# Fitting an antibody Fv to the helical face of a Cdc6 lid domain protein

The target is an archaeal Cdc6 AAA+ ATPase-type lid domain-containing protein, possibly a single domain of it: MSILGLFQTNGIYLERFSKNQIFDILKFRAERGLRKNVITDKIIEEIAEIAFTVGDIRYGINLLWKSAKISESKELSYISSECIKEADGKIINSKIQEY

The starting binder is an antibody Fv: VH: EVQLQESGPSLVKPSQTLSLTCSVTGDPERADSLSWIRKFPGNKLEYMGYISFRGTTDYHPSLKSRISITRDTSKNQHYLQLSSVTTEDTATYYCANFPLVYWGEGTLVTVSA VL: DIVLTQSPATLSVTPGDSVSLSCRASQSVNVQLHWYQQKSHESPRLLIKYASQRMSGIPSRFSGSGSGTDFTLSINSVETEDFGMYFCQQSLGDPPTFGGGTKLEIK

Here is the predicted structure of the unmutated complex.
Amino acid sequence: MSILGLFQTNGIYLERFSKNQIFDILKFRAERGLRKNVITDKIIEEIAEIAFTVGDIRYGINLLWKSAKISESKELSYISSECIKEADGKIINSKIQEY
Amino acid sequence: EVQLQESGPSLVKPSQTLSLTCSVTGDPERADSLSWIRKFPGNKLEYMGYISFRGTTDYHPSLKSRISITRDTSKNQHYLQLSSVTTEDTATYYCANFPLVYWGEGTLVTVSA
Amino acid sequence: DIVLTQSPATLSVTPGDSVSLSCRASQSVNVQLHWYQQKSHESPRLLIKYASQRMSGIPSRFSGSGSGTDFTLSINSVETEDFGMYFCQQSLGDPPTFGGGTKLEIK
Repeated sequence: MSILGLFQTNGIYLERFSKNQIFDILKFRAERGLRKNVITDKIIEEIAEIAFTVGDIRYGINLLWKSAKISESKELSYISSECIKEADGKIINSKIQEY
Repeated sequence: EVQLQESGPSLVKPSQTLSLTCSVTGDPERADSLSWIRKFPGNKLEYMGYISFRGTTDYHPSLKSRISITRDTSKNQHYLQLSSVTTEDTATYYCANFPLVYWGEGTLVTVSA
Repeated sequence: DIVLTQSPATLSVTPGDSVSLSCRASQSVNVQLHWYQQKSHESPRLLIKYASQRMSGIPSRFSGSGSGTDFTLSINSVETEDFGMYFCQQSLGDPPTFGGGTKLEIK
């Protein structure tokens, strides 16, 4: 991918992409970064909703990876909605600690 | 910046199917994933189910055999169907977006012979 | 299902009083606990998300605290417009559930 393509993808347009576009980006990252069959489309949809609400795909990518780490630390074979919500809560708490 | 409005019959007979529509205006992408919630007499709220922006449904286990949530993206409308109703289904019905920020005004549905 | 128990069921207060509303969960919901206000003939209004994050446009007299199983909504110096029902709602467990509500009424 060219630097210009990546820049446009990660800039203003990335924050304004549709939920379906966010879903596709997250699914691509999950397929390349996670073991087979550990995440469902329903869970990716949940992350896309949150990323859309925040307006930042990078937040969604962070949720994906943190929730995977939470699932792994709990020795689960899958990423659940509870993993997503726990990951989201940890991101919120770390910002509070900085204050 | 998004508005939700429930519509449908206010009176339904026992054993019939309750059918409601949620119409979304303003910024419909903020409510293309949509939940149905009902409030019983006595102020008890119950989450009924959800349909995602991709069409994936998730229903409350106690309602799973009777509930259907669907949508028409070209009309920005979502639909609730609840079959085989009894008087215990009398409630005010709301649609709300994920993550339950924008709510419709609610519509009272009475189930009575 | 995760049960949310709100207490007291009713608070009768005079405007200017400060109050605390309790929500207790049957198991940990971490910070996935939200507070709604519902006035007569209105839809629910989200006040506080994630236990303590006030929504935009909500007066600073509203604050939330807690994590895990015990949560509090505080209203510092109640105003006449604050009377109505208050519900907590958890979003960690499936299905999401609501508390039974606390009615804030004028004495």

The site is largely helical and highly charged. The heavy chain covers S18, K19, N20, F23 and an acidic stretch containing D41, E45, E46 and E49, interrupted by K42. The light chain faces E82, K85, D88 and I92.

Binder residues carry the prefix H: (heavy) or L: (light), and target residues have none. Numbering is sequential along each chain, not by an antibody scheme. None of these binders has been made or assayed, and all structures and outcomes are computed. Each round modifies the working design, the best so far, and is compared with it.

## Round 1: L:G93R

With L:G93R in CDR-L3, predicted affinity is higher. The glycine has no stable partner, whereas arginine forms a salt bridge with E82, and neighbouring L:D94 gains one with K85. This pairing of opposite charges probably explains the gain. The substitution enters the working design.

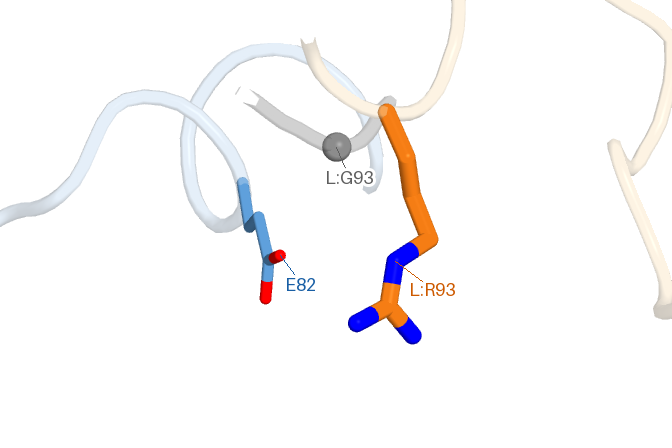
L:G93R beside E82, with the old side chain in gray, the new one in orange and the target in blue. In every panel, a dashed line is a polar contact in that particular model; a bond that most other predictions lack is treated as absent in the text.

## Round 2: H:R54Y

H:R54Y in CDR-H2 gives a far poorer predicted binder. The arginine lies against F23 and E45 and forms salt bridges with D41 and E45. Tyrosine has no positive charge to offer these carboxylates, a likely cause, although the variant cannot be placed reliably on the target. Arginine stays.

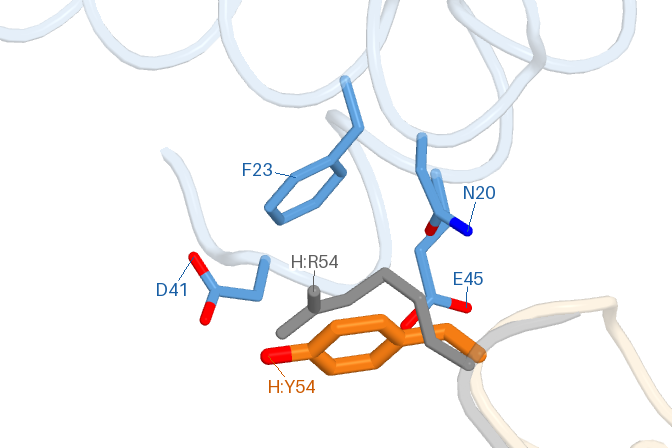
H:R54Y with N20, F23, D41 and E45.

## Round 3: H:R54I + H:P99L

The pair H:R54I + H:P99L is far inferior by the score. Isoleucine still touches F23 and E45 but cannot form the arginine's salt bridges. In CDR-H3, leucine rests on T53, which proline only grazes, and the binder shifts position. The lost charge is a plausible cause, but this round cannot separate the substitutions. Both are dropped.

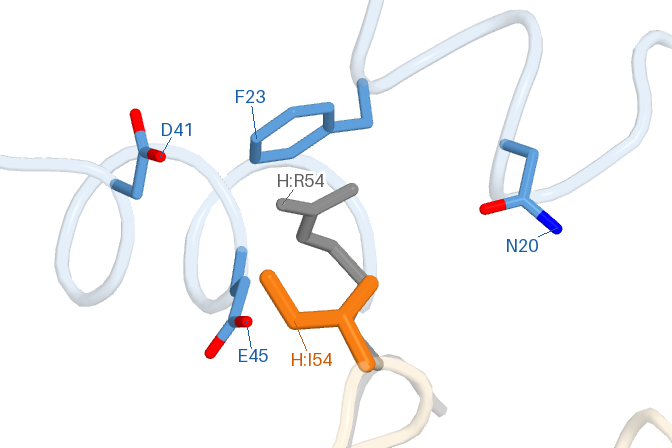
H:R54I near N20, F23, D41 and E45.

## Round 4: H:R54P

Predicted affinity is much lower with H:R54P. No dependable binding geometry emerges to compare with the arginine's hold on F23, D41 and E45. Proline lacks both charge and reach, and its ring may also distort the loop backbone. The working design is unchanged.

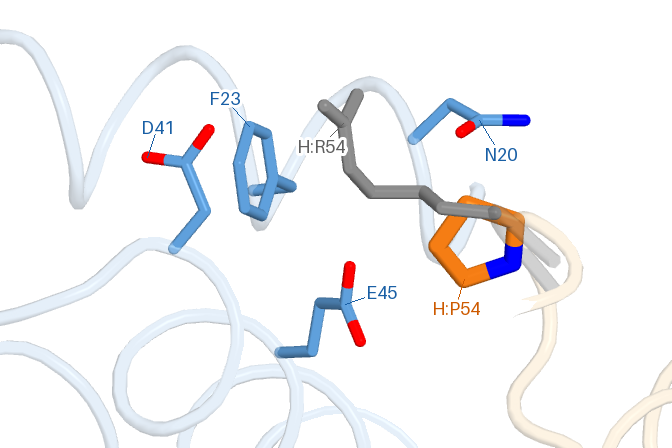
H:R54P shown with N20, F23, D41 and E45.

## Round 5: H:S33Q + L:D94Y

H:S33Q + L:D94Y makes a much poorer predicted binder. Beforehand, H:S33 in CDR-H1 hydrogen-bonds to E49 and L:D94 in CDR-L3 pairs with K85; afterwards, the complex is too uncertain to interpret. Glutamine may be too long for the serine's place, and tyrosine removes a charge, so either could be responsible. Neither is kept.

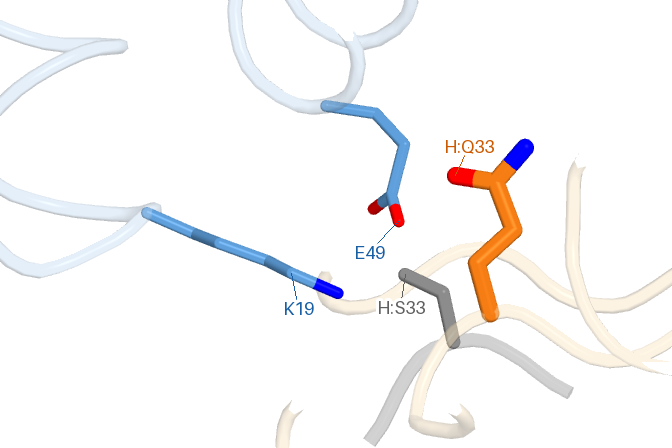
H:S33Q with K19 and E49.

## Round 6: H:D32R + L:S52A

By the score, H:D32R + L:S52A is inferior. The CDR-H1 aspartate lies against K19 in a salt bridge, while arginine finds no lasting contact and may be repelled by that lysine. In CDR-L2, alanine loses the serine's faint touch on I96. L:L92 gains a backbone hydrogen bond to K85, but the pair is discarded.

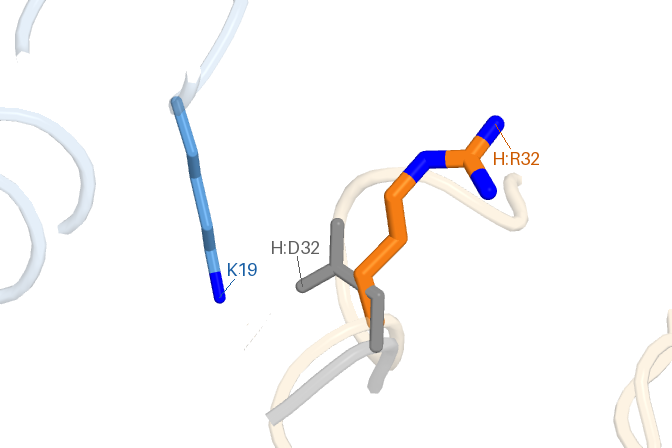
H:D32R and the target's K19.

## Round 7: H:D32W + L:R93K

H:D32W + L:R93K leaves predicted affinity about the same. Tryptophan gives up the salt bridge to K19 without a steady replacement, while lysine preserves the bridge to E82 and also rests against that residue. The K19 bridge may therefore be dispensable, unless the lysine offsets its loss. The working design retains H:D32 and L:R93.

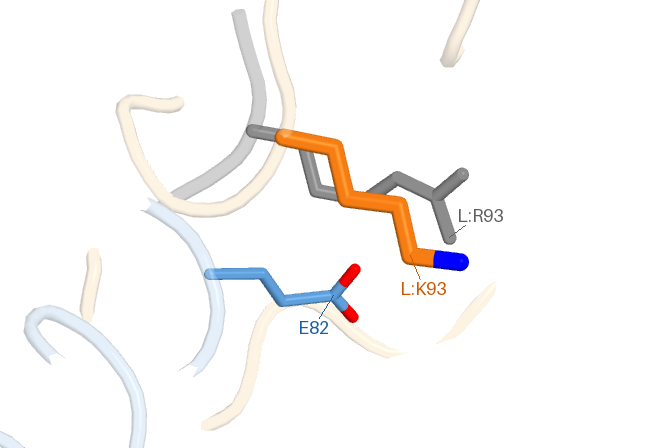
L:R93K and the target's E82.

## Round 8: H:F98M + L:N30Y

H:F98M + L:N30Y yields a better predicted binder. In CDR-H3, methionine lies against E49 as phenylalanine does. In CDR-L1, an asparagine that only brushes E86 becomes a tyrosine covering G89 and K90, while L:V31 settles against G89 and L:L92 against E82. Glycine leaves room on a helix surface for a ring, so broader light-chain packing may contribute, though neither substitution is tested alone. Both are carried forward.

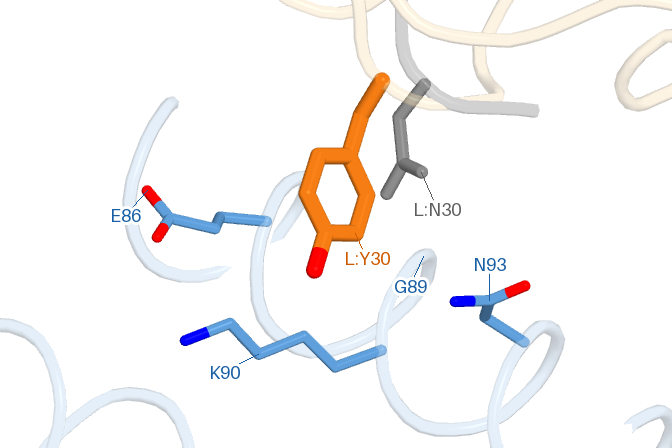
L:N30Y with E86, G89, K90 and N93.

## Round 9: H:D32S + H:M98R

The combination H:D32S + H:M98R is superior by the score. The aspartate pairs with K19 but also sits near the like-charged E49; serine holds K19 by a hydrogen bond without that repulsion. Arginine maintains the methionine's contact with E49 and adds a salt bridge to E46. Both make the binder more positive opposite an acidic helix, which plausibly explains their joint effect, and both join the working design.

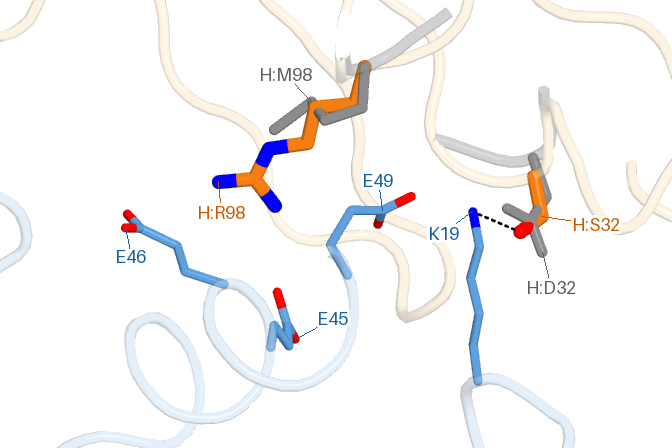
H:D32S + H:M98R with K19, E45, E46 and E49.

## Round 10: H:F53L

With H:F53L in CDR-H2, predicted affinity is far lower. The phenylalanine nestles among K19, N20, F23, E45 and A48, spanning two helical segments. The leucine variant has no trustworthy placement. Since leucine is also hydrophobic, the ring's size and flat shape seem to matter. Phenylalanine remains.

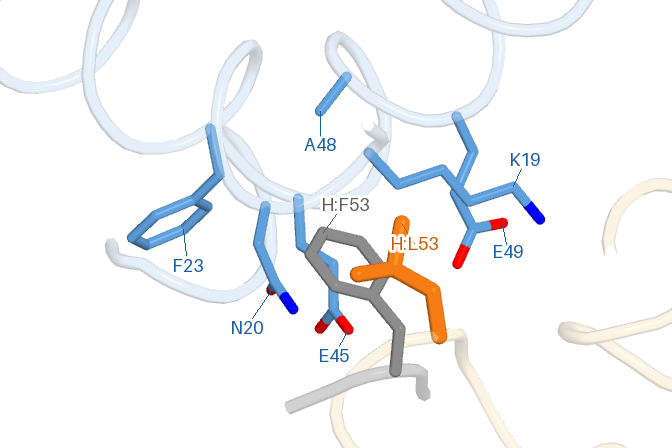
H:F53L with K19, N20, F23, E45, A48 and E49.

## Round 11: H:D58E + L:Q32K

H:D58E + L:Q32K is a poorer predicted binder. In CDR-H2, glutamate keeps the salt bridge to K42 but loses the aspartate's close packing. In CDR-L1, glutamine lies against K85 and hydrogen-bonds to its backbone, whereas lysine pairs with D88 and touches G89. Hydrogen bonds from L:Y50 to D88 and from the L:S91 backbone to K85 disappear. The new ion pair apparently cannot repay these combined losses, and neither substitution is adopted.

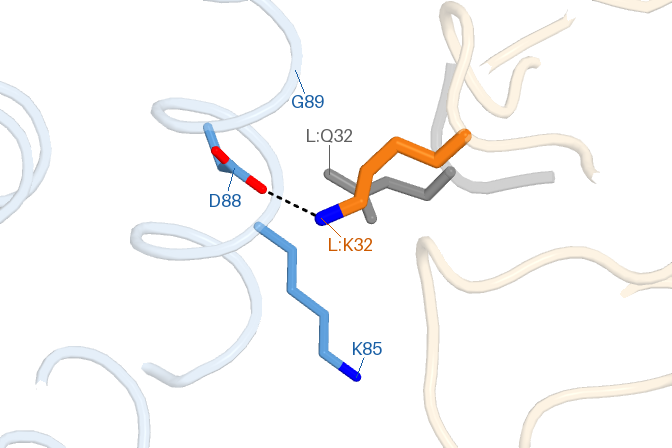
L:Q32K with K85, D88 and G89.

## Round 12: H:S52H + H:F53N

By the score, H:S52H + H:F53N is greatly inferior. Histidine leans on E45 in place of the serine's hydrogen bond. Asparagine touches K19 and hydrogen-bonds to N20 and, through its backbone, E45, but abandons the ring's contacts with F23 and A48.

Nearby, H:R54 gains hydrogen bonds to N20 and E45 but loses its bridge to D41, H:R98 pairs with E49, and H:T56 and H:D58 no longer press against K42. New polar contacts seem a poor exchange for the original fit of CDR-H2. The pair is set aside.

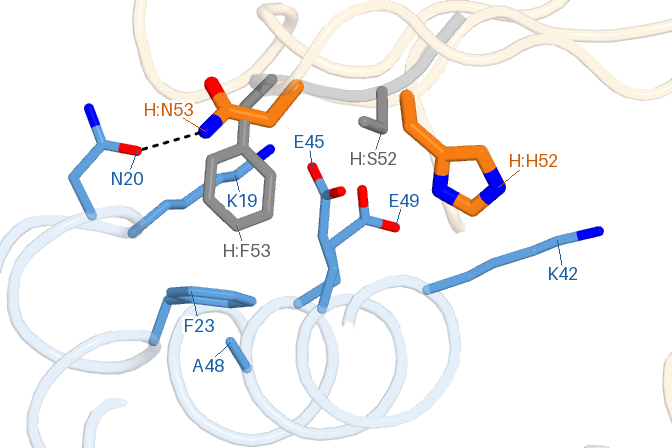
H:S52H + H:F53N with K19, N20, F23, K42, E45, A48 and E49.

## Round 13: H:S33T + H:R98Q

H:S33T + H:R98Q is about level with the working design by the score. Threonine keeps the serine's hydrogen bond to E49 and adds packing there. Glutamine still touches E49 but forfeits the salt bridge to E46. A gain may cancel a loss, or both effects may be small. H:S33 and H:R98 stay.

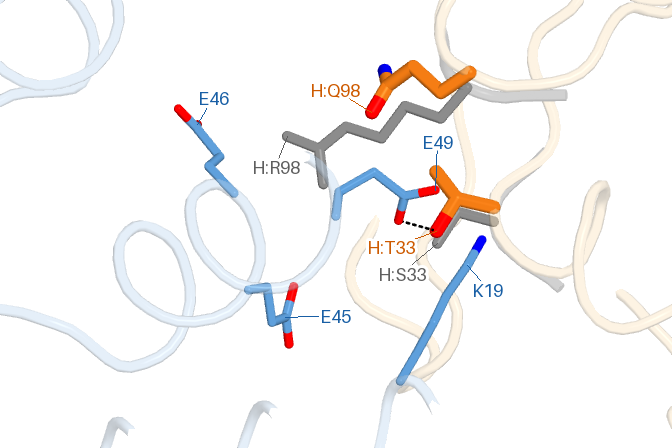
H:S33T + H:R98Q with K19, E45, E46 and E49.

## Round 14: H:S52G + H:F53M

Predicted affinity is much lower for H:S52G + H:F53M. Glycine, lacking the serine's hydroxyl, scarcely reaches E45. Methionine touches K19 and E45, with a backbone hydrogen bond to the latter, but misses N20, F23 and A48.

H:R54 trades its salt bridges for a backbone hydrogen bond to E45, and H:S33 loses its bond to E49, although L:R93 gains packing against E82. The more flexible pair may fail to hold its neighbours in position. It is not retained.

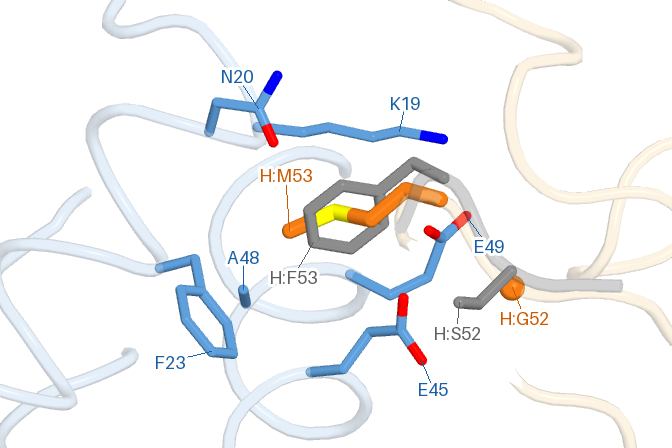
H:S52G + H:F53M with K19, N20, F23, E45, A48 and E49.

## Round 15: L:S91T

L:S91T in CDR-L3 gives a comparable predicted binder. Both residues hydrogen-bond to K85 through the backbone, which probably explains why an extra methyl group matters little. The working design keeps serine.

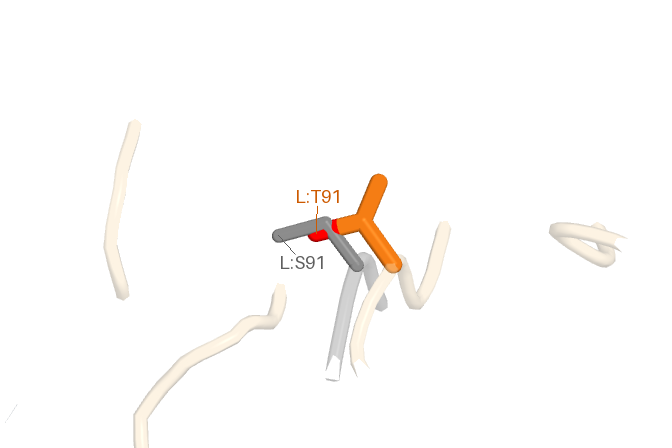
L:S91T, with no target residue near enough to be drawn.

## Round 16: H:P99R + L:Y30L

With H:P99R + L:Y30L, predicted affinity is essentially unchanged. Where proline only skims E49 and T53, arginine lies along E49, I50 and T53 and hydrogen-bonds to T53. Leucine rests on E86, as the tyrosine now does in the working design. H:R98 gains packing against E46, while L:L92 loses it against K85. The added contacts bring no evident net benefit, and the pair is not adopted.

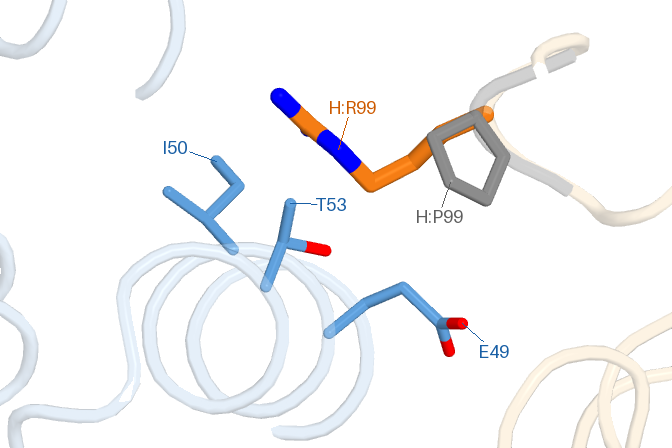
H:P99R with E49, I50 and T53.

## Round 17: H:R54I

On its own, H:R54I is inferior by the score. Isoleucine touches F23, D41 and E45 but forms no salt bridges. H:S52 and H:T56 lose their hydrogen bonds to E45, with the serine now simply resting against it, and H:T56 leaves K42. H:R98 gains a bridge to E45.

That bridge and the retained packing may explain why the penalty is milder than for tyrosine or proline, although those rounds use an earlier working design. Arginine is kept.

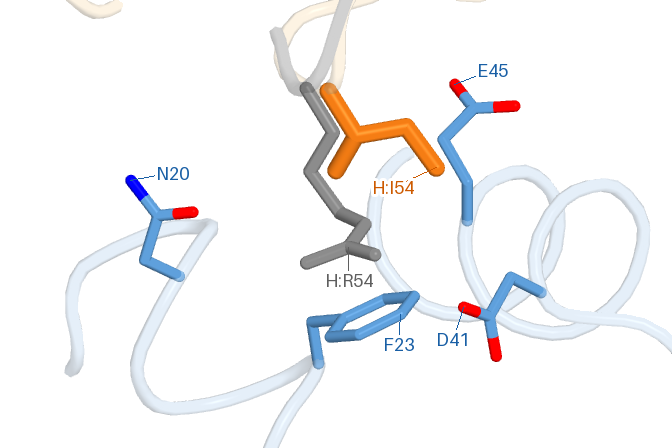
H:R54I alongside N20, F23, D41 and E45.

## Round 18: H:E29R + H:F53T

H:E29R + H:F53T produces a far poorer predicted binder. The CDR-H1 glutamate lies against S18, K19 and F52 and shares backbone-mediated hydrogen bonds with K19. Arginine reverses the charge beside that lysine, while threonine removes the ring that reaches F23 and A48. The variant's placement is unreliable, so contacts cannot apportion the loss. Both substitutions are rejected.

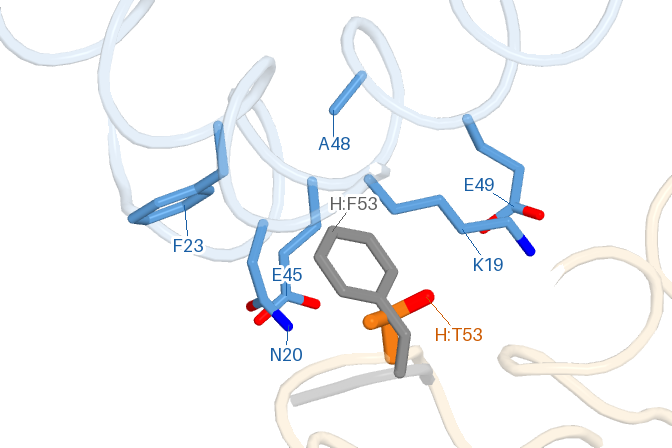
H:F53T laid onto the working design's pose, with K19, N20, F23, E45, A48 and E49.

## The resulting design

The best design overall is the one reached in round 9: VH: EVQLQESGPSLVKPSQTLSLTCSVTGDPERASSLSWIRKFPGNKLEYMGYISFRGTTDYHPSLKSRISITRDTSKNQHYLQLSSVTTEDTATYYCANRPLVYWGEGTLVTVSA VL: DIVLTQSPATLSVTPGDSVSLSCRASQSVYVQLHWYQQKSHESPRLLIKYASQRMSGIPSRFSGSGSGTDFTLSINSVETEDFGMYFCQQSLRDPPTFGGGTKLEIK

It carries H:D32S + H:F98R + L:N30Y + L:G93R relative to the start. Its predicted affinity is far higher, and its interface is modelled with confidence.

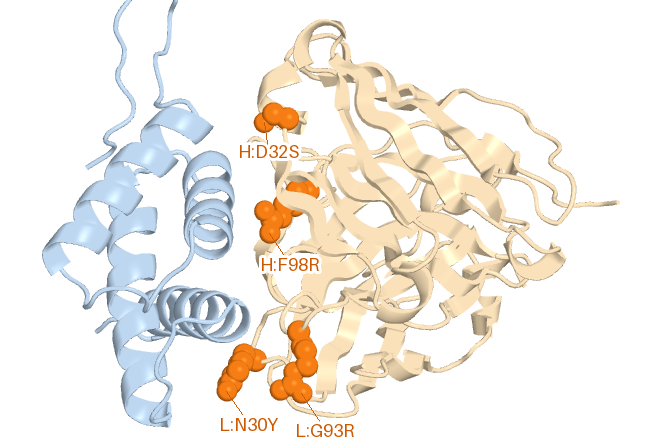
The final complex, with the target in pale blue, the binder in pale orange and side chains that differ from the start as orange spheres.

## What this target wants from a binder

The predictions favor an intact CDR-H2 above all: the aromatic H:F53 among K19, F23 and A48, and the long, positive H:R54 against D41 and E45. Around them, the small hydroxyl residues H:S52 and H:T56 bond to E45, and H:D58 pairs with K42. In CDR-H1, H:E29 engages K19, and serine or threonine at H:33 suits E49.

At the edges, the predictions favor matched charge. A positive residue at L:93 opposite E82 is the only gain traced to a single substitution. Neutral H:S32 with positive H:R98 helps as a pair, and a bulky side chain at L:30 may help cover the helix from E86 to K90. L:91 accepts threonine, and H:98 appears to tolerate several side chains.

They disfavor replacing H:F53 or H:R54, even with hydrophobic residues. On the weaker evidence of paired substitutions, they also argue against positive charge beside K19, and against new polar contacts that displace existing packing and hydrogen bonds around E45 or K85.